The starting design is a nanobody of 120 residues, set against a largely helical face of a LysR family transcriptional regulator from Candidatus Altarchaeota.

Target sequence: MKPRARIWIEDRGKPLFGDGKIALLETIEWFGSMNRAAQEFGMSYLHAQKKIKTLEKRLGVKLVETTVGGKHGGGSKLTGKGRRLIKNYKKFRDEVDAVMQKMWDLLLQRRASPSL

Starting nanobody: QVQLVESGGGLVQPGGSLRLSCAASGFIFSLAKMSWVRQAPGEGFEWVSSISPRGSVEDGDSAKGRFTTSRDDAKNTLYLQMSNLQPEDTGVYYCATILEDRSGRTYFSWGQGTQVTVSS

The predicted pose of the binder on its target:
């Protein structure tokens, strides 16, 4: 048996981001295109753009930047703050998953002895 | 644990060909959409192609007419056949996938990449 959880970050009582938006941001970086990233998540470019713009507004920072005048007339990549957000969230998620597994093993798993 | 290992890169002359492979483990490969991505020196990442679980391929501009993406689900392997290579195709080529675990966590996984160099 293994514990599972769904986690998201809230601000002022409202959902702000979680695994889904982090994955979208990472896909933008790796594909170099918000449009291509949106297609991977089954959403329109405008819907993905709105989700990212809303997140940026609520955080007060830019996460995605558009490159203009490149080989293909432009593209998308993350800002330094966008890359830092992904890195820190992924570490946060990994540490939470590890603690959750440890507490399951110590307190609730049949073969584990929760010695107190 | 998820592992993606690219191979088959090397040095070729303009007009040459290479076949890249990506060996996958730690997930159900046959259910995953797989992608090729590349990065030229000093540039951002560029999407090259994707292939669905059912074998449907989408090509980026760089791949159309020159590159063929395929998969062998029995061997858990993704392929990129590149032909008529040009110096602008020089870069590190990565295979990548987006996975969802049982908790609904969505994460992007990629390999270490394989170097392709096109020069005379």
């Amino acid at each position: 048996m293994k514990p599972r959880a769904r986690i998201w970050i809230e601000d002022r009582g409202k959902p702000l981001f979680g695994d889904g938006k982090i994955a979208l941001l990472e896909t933008i970086e790796w594909f170099g295109s918000m449009n291509r990233a949106a297609q991977e998540f089954g959403m329109s470019y405008l819907h993905a753009q709105k989700k990212i713009k809303t997140l940026e507004k609520r955080l007060g920072v830019k996460l995605v930047e558009t490159t203009v005048g490149g080989k293909h007339g432009g593209g998308s990549k993350l800002t330094g703050k966008g890359r830092r957000l992904i890195k820190n969230y992924k570490k946060f998620r990994d540490e939470v998953d590890a603690v959750m597994q440890k507490m399951w093993d110590l307190l609730l798993q049949r073969r584990a002895s929760p010695s107190l | 644990q998820v592992q993606l290992v690219e191979s088959g890169g090397g040095l070729v002359q303009p007009g040459g060909s290479l076949r890249l492979s990506c060996a996958a483990s730690g997930f159900i490969f046959s259910l995953a959409k797989m992608s090729w991505v590349r990065q030229a020196p000093g540039e951002g990442f560029e999407w090259v192609s994707s292939i669905s679980p059912r074998g449907s391929v989408e090509d980026g501009d760089s791949a159309k007419g020159r590159f063929t993406t395929s998969r062998d689900d029995a061997k858990n392997t993704l392929y990129l056949q590149m032909s008529n290579l040009q110096p602008e195709d020089t870069g590190v080529y990565y295979c990548a996938t987006i996975l969802e675990d049982r908790s609904g966590r969505t994460y992007f996984s990629w390999g270490q990449g394989t170097q392709v160099t096109v020069s005379s």

All structures here are models, and the effects on binding are estimates that no experiment has tested. Residues are numbered sequentially along each chain, not by an antibody scheme.

The binder's framework residues V37, F45, W47, Y94 and W110 gather around target W30 and F31, joined by S35 of CDR1 and F108 of CDR3. Nearby, binder K33 and E58 form salt bridges with target E40 and R36, respectively. CDR3 also reaches target F41, R4, D19 and R93. Each trial makes a swap in the parent, the best binder design so far.

## Trial 1: F108I

Carrying F108I, the binder is predicted to bind better than the parent. In CDR3, isoleucine keeps the phenylalanine's packing against target E26, T27 and W30 but gives up F31. Elsewhere, binder E100 gains a salt bridge to target R4 and binder S103 a backbone hydrogen bond to target A5, while binder R105 loses its bridge to target D97. The smaller side chain may let the loop settle more favorably. The swap is kept.

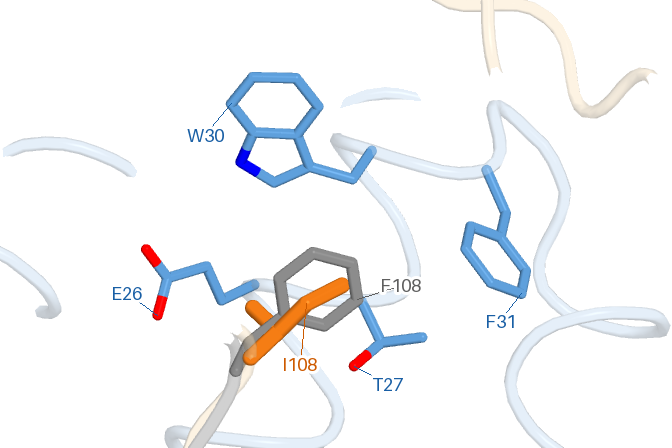
F108I, with the old side chain gray, the new one orange, and target E26, T27, W30 and F31 blue. Each close-up shows one of several predicted models, with close polar atoms joined by dashes; the text follows the consensus of the predictions, so the two can differ.

## Trial 2: S103L

If S103L goes ahead, the parent is expected to be matched as a binder. This CDR3 position keeps its backbone bond to target A5 and trades a hydrogen bond to target R93 for packing against P3 and D97. Gain and loss may cancel, and serine stays.

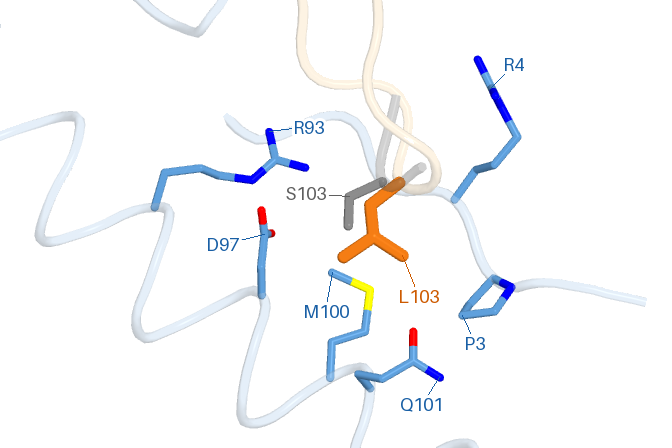
S103L among target P3, R4, R93 and D97.

## Trial 3: E58W

Predicted binding strength for the E58W variant is far lower than for the parent. The CDR2 glutamate pairs with target R36, a bridge that bulky, neutral tryptophan cannot make. The variant has no reliable pose, so lost charge and crowding both remain possible causes. The swap is dropped.

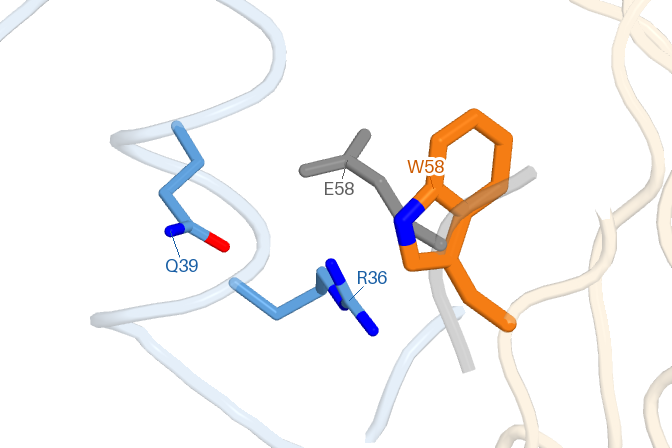
E58W beside target R36 and Q39.

## Trial 4: R105H

R105H modifies the binder, and its computed affinity falls steeply. In CDR3, arginine lies against target D19 and R93 and bridges to D94. Histidine is shorter and mostly uncharged, but the model cannot place this variant with confidence, leaving the cause uncertain. Arginine stays.

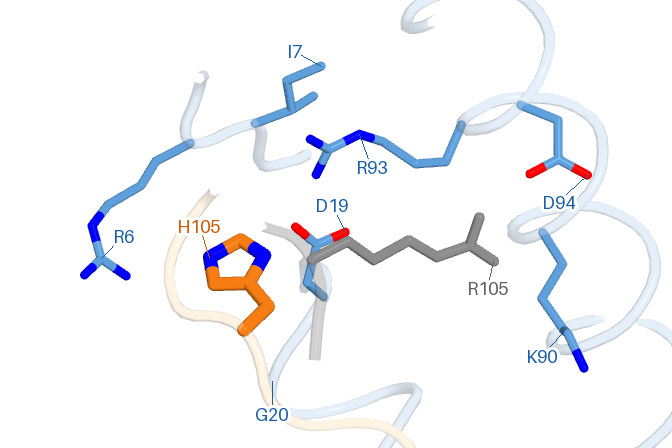
R105H laid onto the parent's pose, with target D19, R93 and D94.

## Trial 5: S50N

Binding is evaluated for S50N, which is predicted to hurt it greatly. The CDR2 serine only grazes target R36 and E40, and no dependable pose emerges with asparagine. Such light contact does not explain the loss, though room beside the salt bridges may be limited. The parent stands.

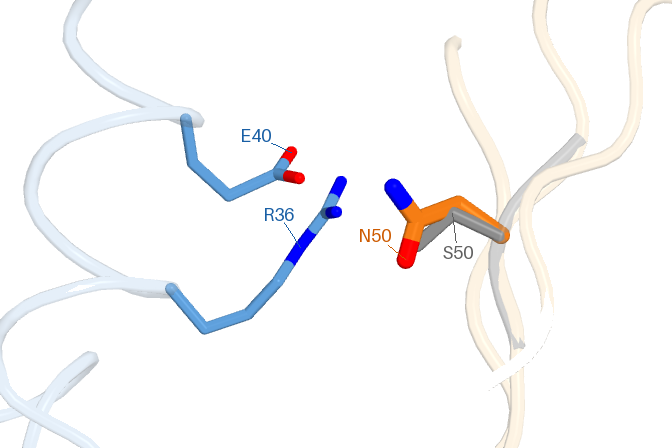
S50N superimposed on the parent's pose, near target R36 and E40.

## Trial 6: R102K

Carrying R102K, the binder binds worse than the parent in the model. The CDR3 arginine sits near the like charge of target K2, whereas lysine makes a hydrogen bond involving backbone with target R4. That apparently harmless exchange does not account for the decline. Arginine is retained.

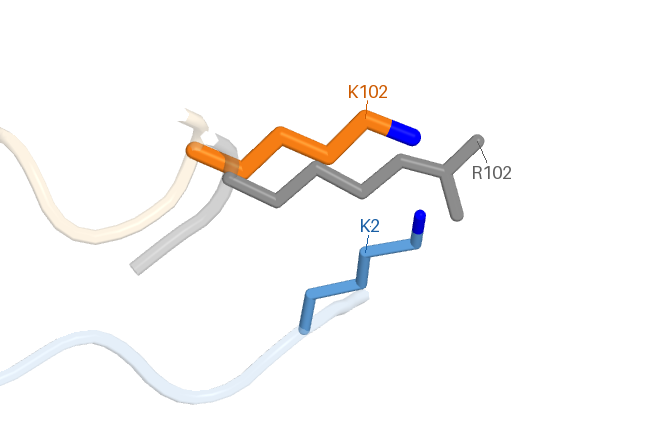
R102K with target K2.

## Trial 7: S35Y

If S35Y goes ahead, the parent is predicted to be outperformed. The CDR1 serine touches target F31, while tyrosine packs against target W30 and E40 and hydrogen-bonds to E40. A ring tipped with a hydroxyl plausibly suits this border between aromatic and charged surface.

The pose also shifts. Binder W47 and A96 gain packing against target W30, and W47 forms a backbone hydrogen bond to it. Binder K33, V37 and F45 lose packing against target E40, F31 and W30, respectively. The swap is carried forward.

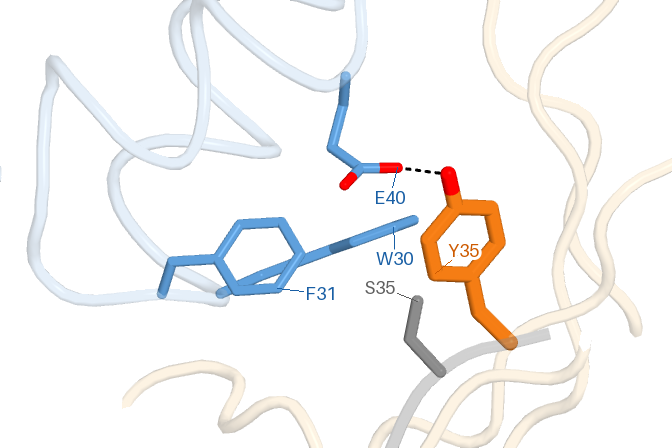
S35Y with target W30, F31 and E40.

## Trial 8: Y35V

Modelled binding strength for the Y35V variant is far below the parent's. Valine has neither the reach nor the hydroxyl with which tyrosine engages target W30 and E40. Its branched shape may also fit poorly where serine is tolerated, although the pose is too uncertain to show this. Tyrosine stays.

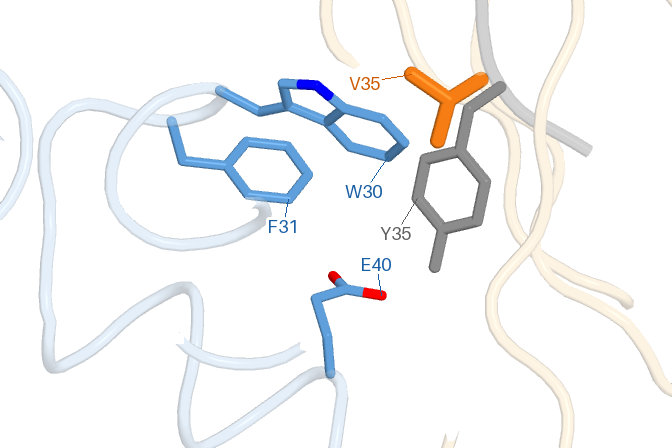
Y35V beside target W30, F31 and E40.

## Trial 9: E58D

E58D alters the binder, and its predicted affinity holds steady. The shorter acid still bridges to target R36. Binder W47 gains packing against that arginine, while binder S103 loses a hydrogen bond to target R6. Set beside E58W, this suggests that the charge matters more than its exact reach. The parent keeps glutamate.

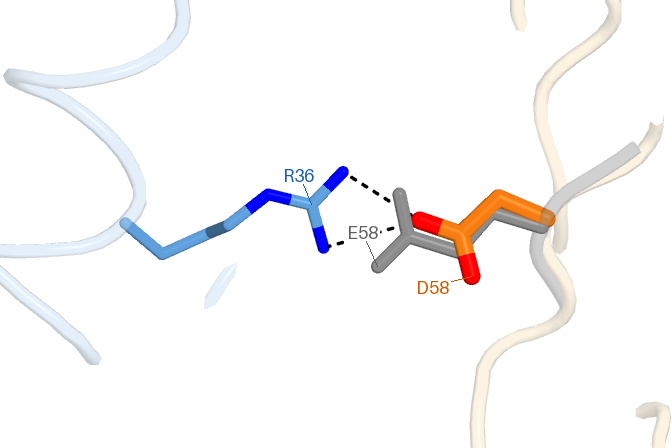
E58D with target R36.

## Trial 10: K33E

Binding is evaluated for K33E, which severely weakens it in the model. The CDR1 lysine bridges to target E40 despite lying near the positive target R36. Glutamate might seem a partner for that arginine, but it forfeits the bridge and probably repels target E40. No trustworthy pose results, and the swap is discarded.

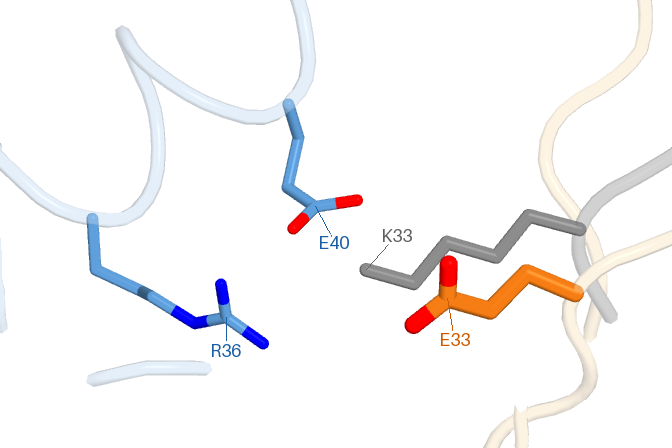
K33E near target R36 and E40.

## Trial 11: D101N

Carrying D101N, the binder is expected to bind much like the parent. The CDR3 aspartate merely brushes target R6, and its neutral counterpart makes no consistent contact. There seems to be little interaction to lose, and aspartate stays.

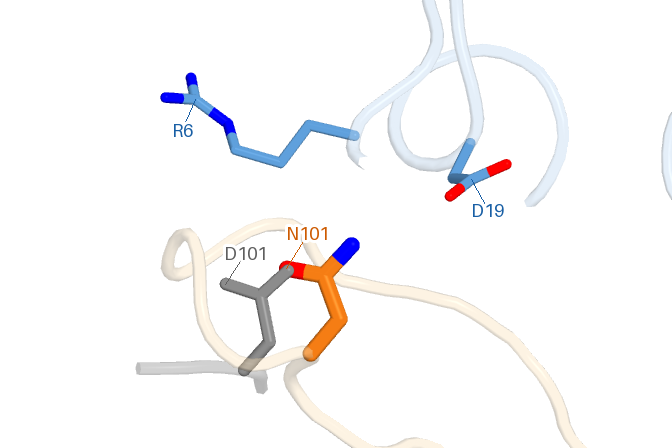
D101N with target R6 and D19.

## Trial 12: I98Q

If I98Q goes ahead, the parent is predicted to remain the better binder. Both side chains rest against target F41 from CDR3, so the difference probably lies in the quality of the contact. A polar amide is costlier to bury against a phenyl ring than a hydrocarbon is. Isoleucine is retained.

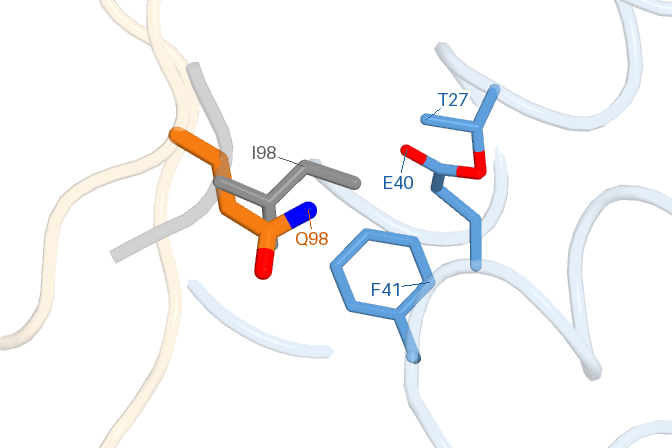
I98Q among target T27, E40 and F41.

## Trial 13: R105Y

Computed binding strength for the R105Y variant is about level with the parent's. In this parent, arginine only skims target R6 and W8, and tyrosine packs against target R6. A positive charge thus seems dispensable here. R105H was tried before the pose shifted, so the two results may reflect different surroundings as well as different rings. Tyrosine is not adopted.

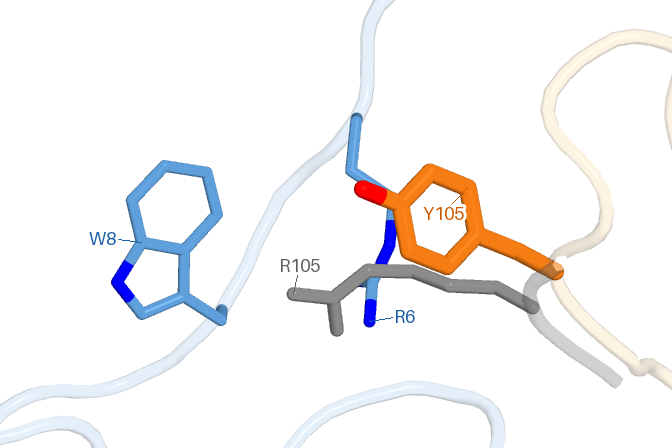
R105Y beside target R6 and W8.

## Trial 14: K33S

K33S changes the binder, and its modelled affinity drops sharply. Serine makes no lasting contact with the target, so the bridge to target E40 disappears, and binder S103 also loses its hydrogen bond to target R6. Since removing the charge and reversing it are both costly, the bridge itself appears important. Lysine stays.

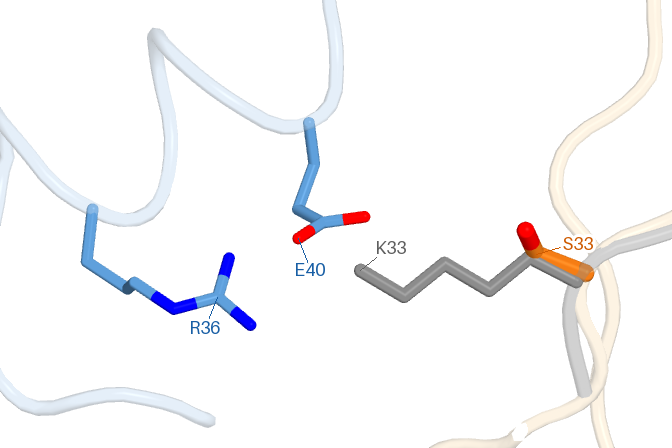
K33S with target R36 and E40.

## Trial 15: T106S

Binding is evaluated for T106S, which is predicted neither to help nor to hurt. The CDR3 threonine packs against target F41 and shares a backbone hydrogen bond with target G20. Serine keeps only the packing, suggesting that the bond and the methyl group can be spared. The parent is unchanged.

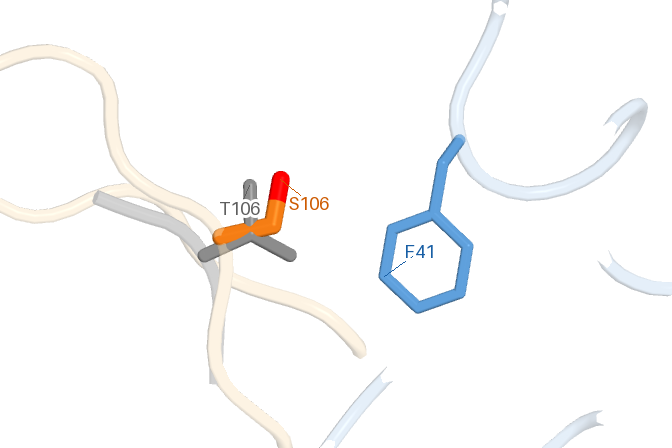
T106S beside target F41.

## Trial 16: T106V

Carrying T106V, the binder is predicted to bind better than the parent. Valine keeps the contact with target F41, although the bond to target G20 is lost, as is the one from binder S103 to target R6. Valine resembles threonine with a methyl in place of the hydroxyl. Because serine retains that hydroxyl and gains nothing, a wholly nonpolar surface against the ring is the likely benefit. The swap is kept.

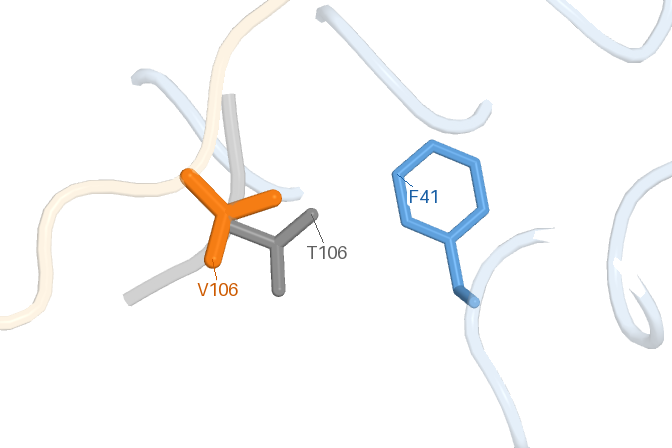
T106V with target F41.

## Trial 17: D101E

If D101E goes ahead, the parent is expected to be surpassed. Aspartate has no persistent target contact in this parent, while the longer glutamate just reaches target R4. Attraction between opposite charges may contribute, but so faint a contact hardly explains the gain. The swap is adopted.

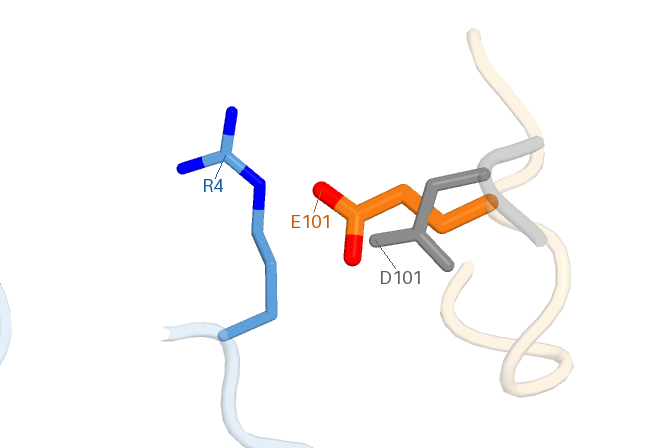
D101E near target R4.

## What the target wants

The best design overall carries S35Y+D101E+T106V+F108I. It is predicted to bind far better than the starting nanobody, and its interface is modelled with confidence.

Final nanobody: QVQLVESGGGLVQPGGSLRLSCAASGFIFSLAKMYWVRQAPGEGFEWVSSISPRGSVEDGDSAKGRFTTSRDDAKNTLYLQMSNLQPEDTGVYYCATILEERSGRVYISWGQGTQVTVSS

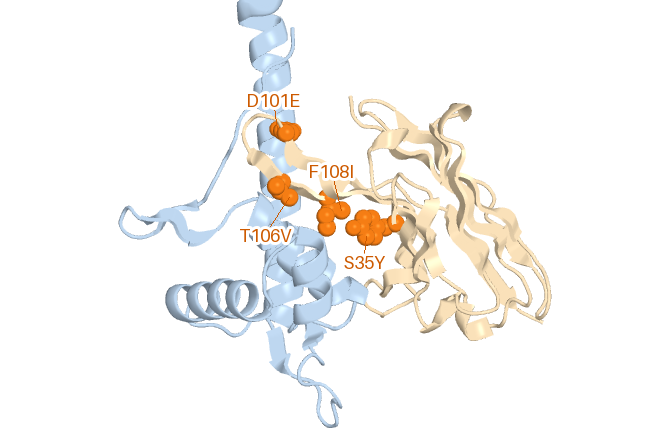
The whole final complex, with the target pale blue, the binder pale orange, and the side chains of S35Y+D101E+T106V+F108I as orange spheres.

The predictions favor a binder that surrounds target W30 with aromatic and aliphatic side chains, here Y35, V37, W47, A96, I108 and W110. Size has to suit each site: binder position 35 does best with a tyrosine that also hydrogen-bonds to target E40, whereas position 108 prefers isoleucine to the larger phenylalanine. Target F41 offers a second nonpolar patch, best served by binder I98 and V106.

Beside these patches, the models favor complementary charges, with lysine at binder position 33 for target E40 and an acid of either length at 58 for target R36. Along CDR3 they prefer glutamate at 101 and arginine at 102, for reasons the contacts leave unclear, and tolerate leucine at 103 and tyrosine at 105.

The predictions argue against giving up the salt bridges from binder positions 33 and 58, or setting a polar amide at 98 against target F41. They also disfavor valine at binder position 35 and, at least in the earlier pose, asparagine at 50 and histidine at 105.